Client: The target is a FecR protein domain-containing protein from Rhodospirillales.

Target sequence: MRLVRNLAILLLFLQSGSAWADDAIGYLKSAEGTTLVMRGEGTMPIAIGDPVFVADLLIVKGSGSMGITFIDNSQLSLGSGSQLKLTSFEFVPKEEKLSFVTELLKGTLLYVSGVIAKLSPDSVSVVTPVATLSVRGTKFLARVDD

Starting antibody Fv: VH: QVQLVQSGAEVKKPGSSVKVSCKASGGASIDEGISWVRQAPGQGLEWMGWINSAIDKTNYAQKFQGRVIITADESSNTAYMELNSLKSEDTAVYYCAKDNHKIGKRPQERSSEGFGIWGQGTMVTVSS VL: DIVLTQTPLSLPVSLGDQASISCRSSQSLLYSDGNNYLHWYLQKPGQSPKLLIYKASNRASGVPDRFSGSGSGTDFTLKISRVEAEDLGVYFCSQDFEPYRYTFGAGTKLELK

This is the structural model for those sequences.
């Protein structure tokens, strides 16, 4: 544990004010090959069970793959050479705060619909360098050429 | 054992170029970013630039912009620093270094934890 | 650029002394995440720098507990509670408050009287 920040985080957590422990939007469920996350300024290995957050850049190097399950039960699978930014995710159905926006910079993704897409299909989109793609149906495949 | 191993010392003439290599091994990966730092004789440390081959990004210190080229070869897990138009003031030991980035459990937390891994250094001497 | 000023530039000691080295920053290094992005390194003669303290007060792996870092904002201190021969060398502070705009202090030479 990071000593100084962990003490401050622990104090906030003990006072039930720790929003950071509740901010994960999904978890890595599968990984093959080299799978990385860029969170802030550094890139680091990410493993099965690790959380993902808004603003993360998910990276699959070479011939690998990565699968993520989100807290609305939606799923994303990333194929070889993929880079995906988790741009926006809001899942508060009782307040009608529903959003799932990703930015596919390279490679391929497969999206499998969850609760956000069922309640508000227009709130789910994939942004590419050339277009914003609306998600339709229960499965959606997108690809960005190098 | 995590290592960064650099190429050997070089003697260069003014106006020429030098290319220093930095091979990561023992679990270290250039996909996690590599910085270059130099130290002139009897002087302090000076950051030159950085590459992250996982995202195809480079950043250069303003002082070196236009003279430095940092590249990577992922198949050999090796980074390179090329400094052009050498002058006598470029005589220095050149280090590659790797930040101890740590994945946190908080979304907006910066990952930087300083340069925990350094190459052994490469002496570059520029003499007329 | 953020300027780091170290004092003293030379610190003669006897083995067993307490030593204290200051680093002052031209602007605050306290980031919005609550951390101070100030790090300390030791460079022994003929060797690469080695990380001692990161984010003002955290000891790097394998660093003895006689080393401690403190401070926040613009003023930082590295303390060695009891100097040993292996502690001799040049100590540098560094900052990366702005990502990829690293700067270093000029160094403090810890040497025998």
């Amino acid at each position: 544990m990071r000593l100084v920040r962990n003490l401050a985080i622990l104090l906030l957590f003990l006072q039930s004010g720790s929003a950071w422990a509740d901010d994960a939007i999904g978890y890595l469920k599968s990984a093959e090959g080299t799978t990385l996350v860029m969170r802030g300024e550094g890139t680091m290995p990410i493993a099965i069970g690790d959380p993902v957050f808004v603003a993360d850049l998910l990276i699959v190097k070479g011939s690998g793959s990565m699968g993520i399950t989100f807290i609305d039960n939606s799923q994303l699978s990333l194929g070889s050479g993929s880079q995906l930014k988790l741009t926006s995710f809001e899942f508060v159905p009782k307040e009608e705060k529903l959003s799932f926006v990703t930015e596919l910079l390279k490679g391929t993704l497969l999206y499998v619909s969850g609760v956000i897409a069922k309640l508000s299909p227009d709130s789910v989109s994939v942004v590419t360098p050339v277009a914003t793609l609306s998600v339709r149906g229960t499965k959606f495949l997108a690809r960005v050429d190098d | 054992q995590v290592q960064l191993v650099q190429s050997g010392a070089e003697v260069k003439k003014p106006g020429s170029s030098v290319k220093v290599s930095c091979k990561a091994s023992g679990g270290a990966s250039i996909d996690e970013g590599i910085s270059w730092v130099r130290q002139a004789p009897g002087q302090g440390l000076e950051w030159m630039g950085w590459i992250n081959s996982a995202i195809d990004k480079t950043n250069y210190a303003q002082k070196f912009q236009g003279r430095v080229i940092i590249t990577a070869d992922e198949s050999s897990n090796t980074a390179y620093m090329e400094l052009n138009s050498l002058k006598s003031e470029d005589t220095a030991v050149y280090y590659c270094a790797k930040d101890n980035h740590k994945i946190g459990k908080r979304p907006q937390e910066r990952s930087s934890e300083g340069f925990g891994i350094w190459g052994q250094g490469t002496m570059v001497t520029v003499s007329s | 650029d953020i300027v780091l000023t170290q004092t003293p530039l030379s610190l003669p000691v006897s083995l067993g002394d307490q030593a204290s080295i200051s680093c002052r920053s031209s602007q605050s290094l306290l980031y919005s995440d609550g951390n101070n992005y100030l790090h300390w390194y030791l460079q022994k003669p003929g060797q690469s720098p080695k990380l001692l303290i990161y984010k003002a007060s955290n000891r790097a792996s394998g660093v003895p507990d006689r080393f401690s870092g403190s401070g926040s904002g613009t003023d930082f201190t590295l303390k060695i509670s009891r100097v040993e021969a292996e502690d001799l060398g040049v100590y540098f502070c560094s900052q990366d408050f702005e990502p990829y705009r690293y700067t270093f202090g000029a160094g403090t030479k810890l040497e025998l009287k």

Consultant: The structures and outcomes are computed rather than measured, with each comparison resting on how a structure prediction model scores the variant's interface.

Client: Numbering sequentially along each chain, with H: and L: for heavy and light and no prefix for the target, what does H:S53P do? This CDR-H2 serine grazes K61.

Consultant: The candidate is about level by the score, so the parent sequence stays. Proline also grazes K61, and H:D31 loses its salt bridge to that lysine at little apparent cost.

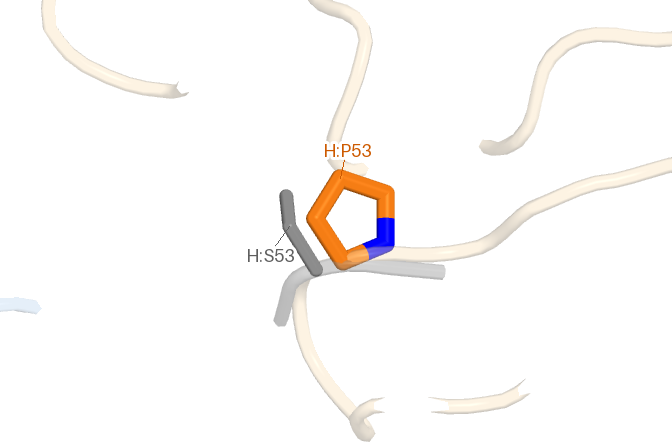
H:S53P, old side chain gray and new orange, with no target residue (blue in other close-ups) near enough to draw. These views use one predicted model apiece and draw its polar contacts as dashes; the text follows the consensus of the predictions, so the two can differ.

Client: What about H:G33R + H:R106G + H:S111A + H:S112G? H:G33 in CDR-H1 brushes T43. In CDR-H3, H:R106 rests on W20, H:S111 touches M44 and hydrogen-bonds to G42's backbone, and H:S112's backbone bonds to E41.

Consultant: That is far inferior by the score. The antibody cannot be placed reliably. Added bulk at H:33, lost serine hydroxyls or a floppier loop could each contribute.

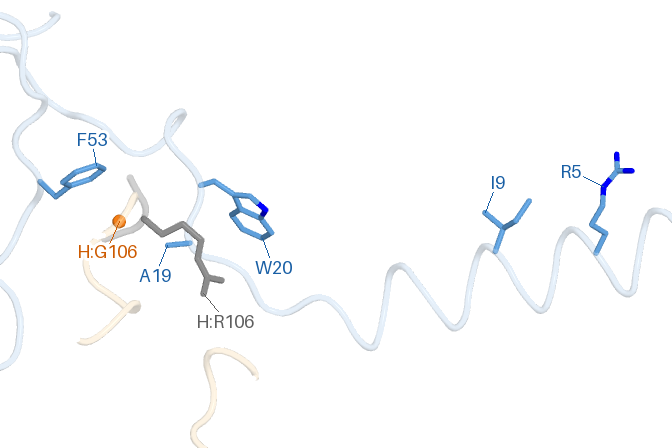
H:R106G with target residues R5, I9, A19, W20 and F53.

Client: And H:D31Y? This CDR-H1 aspartate forms a salt bridge with K61 and a backbone hydrogen bond to T43.

Consultant: It is superior by the score and becomes the parent sequence. Tyrosine lies against T34, L36 and K61. Covering that partly nonpolar patch with a ring probably outweighs losing the aspartate's bonds and some CDR-H3 contacts with R39, E41 and M44.

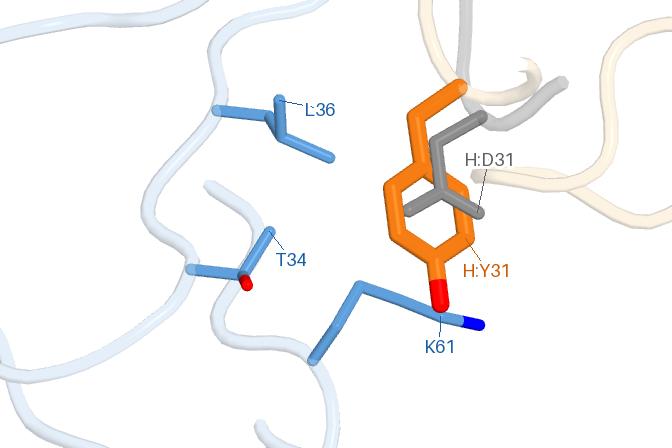
H:D31Y with target residues T34, L36 and K61.

Client: How does H:Y31I + L:Y100F fare? H:Y31 covers that patch, while L:Y100 in CDR-L3 only skims E41.

Consultant: By the score, it is inferior. Isoleucine keeps L36 and K61 but misses T34, and phenylalanine still skims E41. The shorter reach at H:31 may be responsible, though neither edit is isolated.

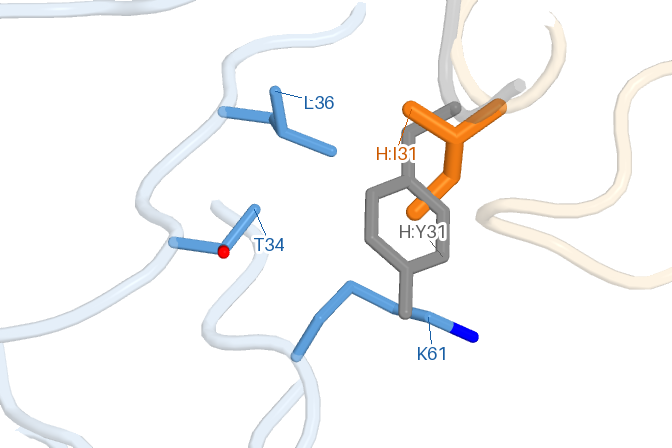
H:Y31I beside target residues T34, L36 and K61.

Client: What if H:Y31E alone replaces the ring lying on T34, L36 and K61?

Consultant: The result is inferior by the score. Glutamate forms a salt bridge with K61 but gives up T34 and L36. As with aspartate, charge pairing seems worth less here than broad packing.

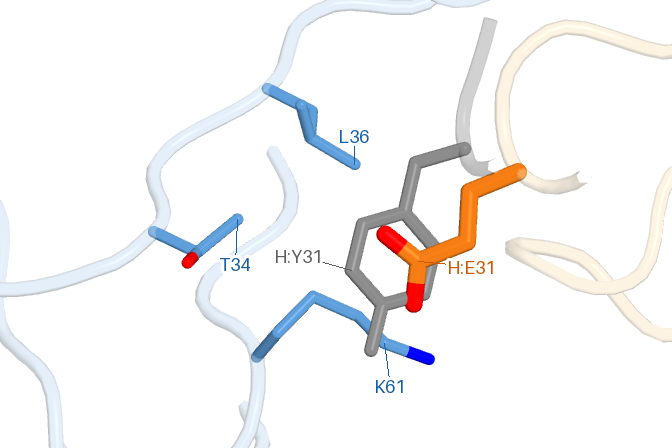
H:Y31E with target residues T34, L36 and K61.

Client: Consider H:P107K + H:R110Y in CDR-H3. The proline sits against D23 and F53, and the arginine lies along E41, forming a salt bridge.

Consultant: This candidate is far inferior by the score. The antibody shifts, lysine only grazes F53, and tyrosine contacts G40, E41 and G42. Losing the charge pair, proline's fit and stiffness, or both may explain it.

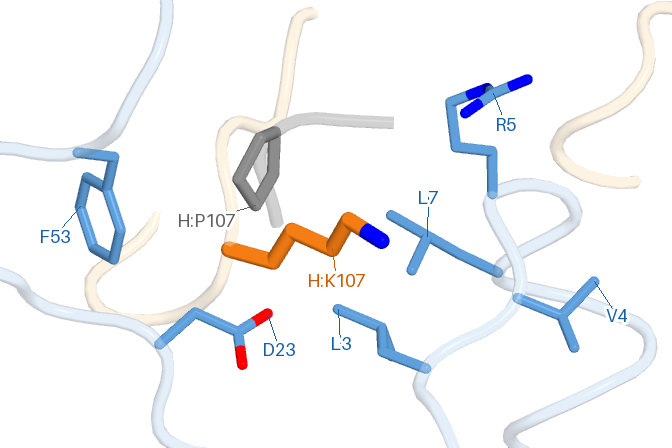
H:P107K, the old binder overlaid on the new pose, with target residues including D23 and F53.

Client: And H:A54D + H:R110Y? The CDR-H2 alanine touches T43, and the arginine again starts out paired with E41.

Consultant: Far inferior by the score, with no dependable placement. Both candidates containing H:R110Y fall sharply, which casts suspicion on losing that salt bridge, but a charge crowded against T43 could also hurt.

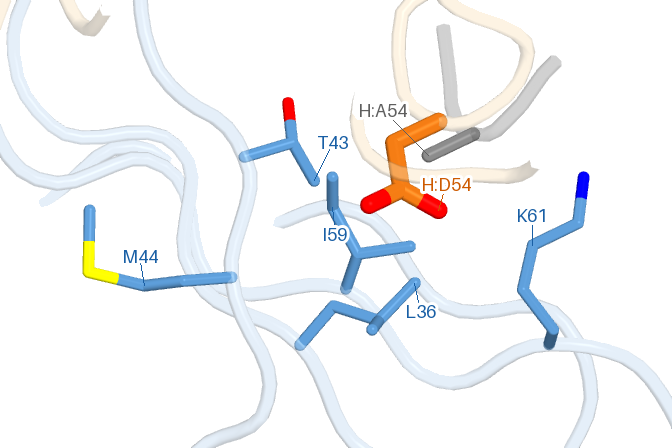
H:A54D, overlaid on the earlier pose, with target residues L36, T43, M44, I59 and K61.

Client: What comes of H:E32Q + H:I103F? The CDR-H1 glutamate leans on P45, and the CDR-H3 isoleucine on M44 and I46.

Consultant: The pair is superior by the score, and both edits join H:D31Y in the parent sequence. Phenylalanine spreads across V37, R39, G42 and M44, glutamine lightly touches T43, M44 and P45, and H:S112 regains its backbone bond to E41. The ring's wider coverage is a plausible cause, but removing the negative charge may matter too.

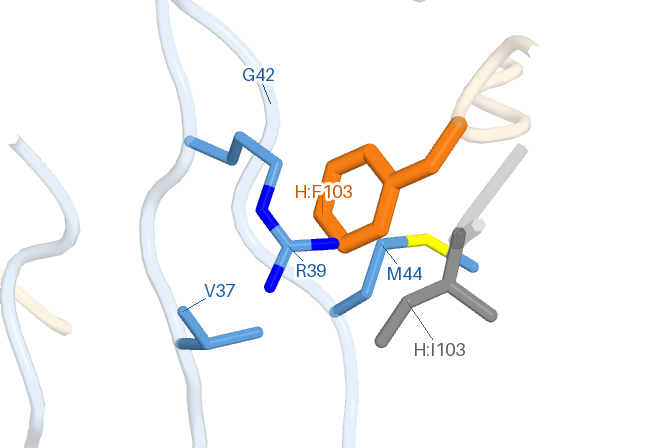
H:I103F, the old binder overlaid on the new pose, with target residues V37, R39, G42 and M44.

Client: How about H:Y31E + H:Q108K? The tyrosine still covers T34, L36 and K61, while the CDR-H3 glutamine has no consistent target partner.

Consultant: By the score it is far inferior, and the complex's arrangement is uncertain. H:Y31E alone hurts an earlier parent sequence, so losing the ring probably contributes. The steeper fall might reflect the lysine or the changed background.

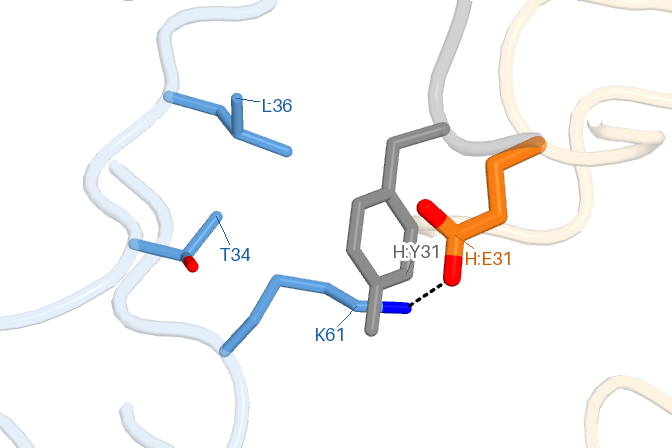
H:Y31E beside target residues T34, L36 and K61.

Client: What does H:E109I + H:E113K + H:F115L + L:Y100G do? These CDR-H3 residues make no lasting target contact, and L:Y100 just brushes E41.

Consultant: It is far superior by the score, and all four edits enter the parent sequence. Isoleucine grazes G40, while the others have no stable target contact. Elsewhere, H:Y31 and H:G104 gain backbone hydrogen bonds to T43 and R39 respectively, H:F103 reaches T43, and H:N52 loses its bond to T43. The edited residues' own contacts don't explain the gain. Perhaps CDR-H3 settles differently, or less negative charge suits the approach to E41, but no single edit can be credited.

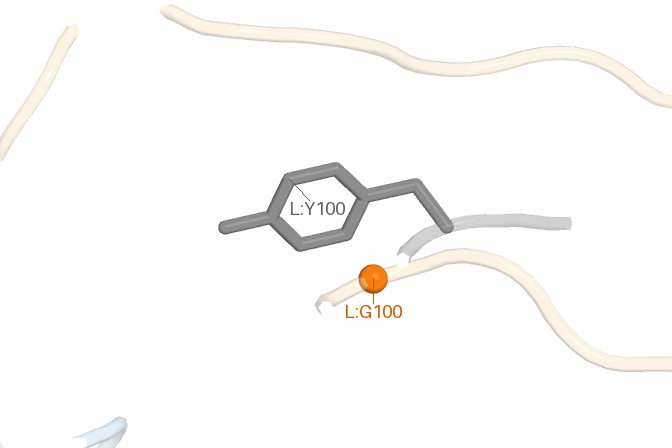
L:Y100G, the old binder overlaid on the new pose, with no target residue near enough to draw.

Client: Take H:Y31T + H:N52D + H:S53P + H:P107F. H:Y31 now touches L36 and K61 and bonds to T43. In CDR-H2, H:N52 skims M38 and T43, and H:S53's backbone bonds to K61. H:P107 rests on D23 and F53.

Consultant: That combination is far inferior by the score and yields no trustworthy placement. Removing the tyrosine fits the earlier losses at H:31, but any of the edits could contribute. Even H:S53P, neutral before, now alters a residue that makes a hydrogen bond.

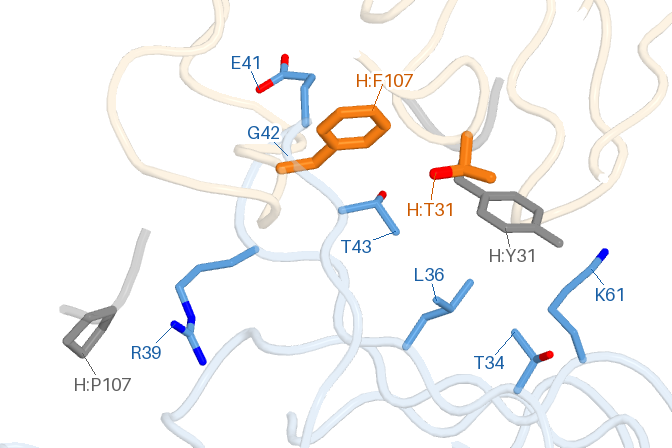
H:P107F and H:Y31T, overlaid on the earlier pose, with target residues including L36, R39, E41, T43 and K61.

Client: And H:F103L + H:S111Y? The phenylalanine spans V37, R39, G42, T43 and M44, and the serine hydrogen-bonds with E41 and G42's backbone.

Consultant: The score rates this candidate far inferior. Leucine retains only M44, and tyrosine lies against R39 without the serine's bonds. The H:G104 bond to R39 and the H:D56 salt bridge to K106 also disappear. Reduced coverage at H:103 and excess bulk at H:111 are both plausible causes.

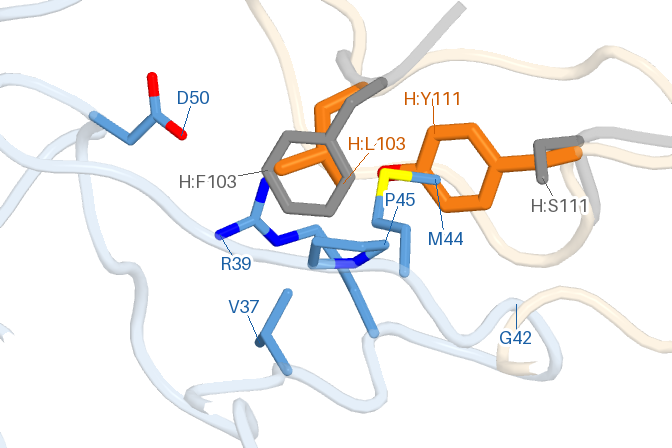
H:F103L and H:S111Y, the old binder overlaid on the new pose, with target residues including V37, R39, G42 and M44.

Client: What happens with H:Y31E + H:F103I? The tyrosine contacts L36, K61 and T43, and the phenylalanine has that same span.

Consultant: It comes out inferior by the score. Glutamate keeps only the backbone bond to T43, and isoleucine holds the ring's contacts except V37. H:K105 gains a salt bridge to D50 and contact with P51, while H:D56 loses its bridge to K61. Reduced aromatic packing probably outweighs the gains, though H:Y31E alone might account for the drop.

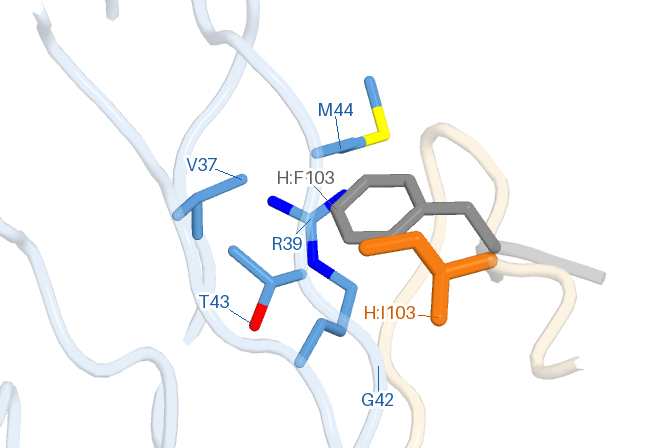
H:F103I with target residues V37, R39, G42, T43 and M44.

Client: How does H:I55F + H:G104A + H:R110K + H:S111D compare? H:I55 in CDR-H2 sits on M38, H:G104's backbone bonds to R39, H:R110 pairs with E41, and H:S111 bonds to E41 and G42.

Consultant: It is far inferior by the score, and its position on the target is unresolved. Aspartate could repel E41, alanine could strain the loop, phenylalanine could crowd M38, and lysine may not reproduce arginine's geometry. These possibilities cannot be separated.

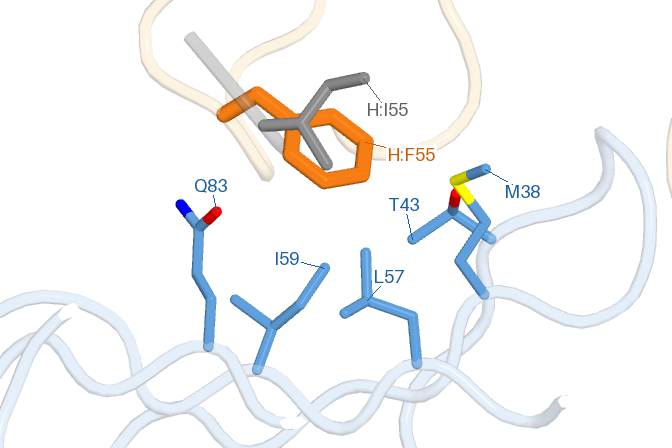
H:I55F with target residues M38, T43, L57, I59 and Q83.

Client: Which design is best overall?

Consultant: The one carrying H:D31Y + H:E32Q + H:I103F + H:E109I + H:E113K + H:F115L + L:Y100G. It is far superior to the start by the score, and its interface is predicted with confidence.

Final sequence: VH: QVQLVQSGAEVKKPGSSVKVSCKASGGASIYQGISWVRQAPGQGLEWMGWINSAIDKTNYAQKFQGRVIITADESSNTAYMELNSLKSEDTAVYYCAKDNHKFGKRPQIRSSKGLGIWGQGTMVTVSS VL: DIVLTQTPLSLPVSLGDQASISCRSSQSLLYSDGNNYLHWYLQKPGQSPKLLIYKASNRASGVPDRFSGSGSGTDFTLKISRVEAEDLGVYFCSQDFEPGRYTFGAGTKLELK

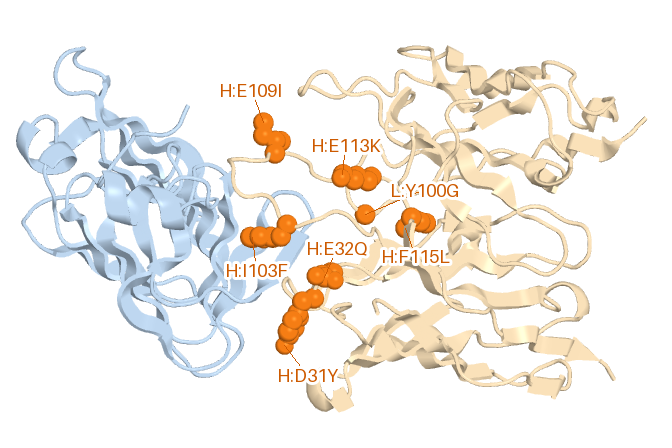
The whole final complex, target pale blue and binder pale orange, with side chains that differ from the start as orange spheres.

Client: So what does this target want from a binder?

Consultant: The predictions favor aromatic packing and hydrogen bonding around the target's two strands and connecting turn from L36 to M44. The clearest preference is tyrosine at H:31, against L36 and K61. Phenylalanine at H:103, across V37, R39 and G42 to M44, also appears favored, though only in combined edits.

At the turn, the best model keeps arginine at H:110 paired with E41, small serines at H:111 and H:112 for hydrogen bonds, and glycine at H:104 bonded to R39. Around these, H:P107 meets D23 and F53, nonpolar H:I55 meets M38, and acidic H:D56 and framework H:E74 pair with K61, with H:D56 also reaching K106. Residues with little direct contact matter too, as the joint edits at H:109, H:113, H:115 and L:100 suggest.

The predictions disfavor an acidic residue at H:31. With less certainty about individual causes, they also disfavor combinations that shrink H:Y31 or H:F103, or replace H:P107, H:R110 or H:S111.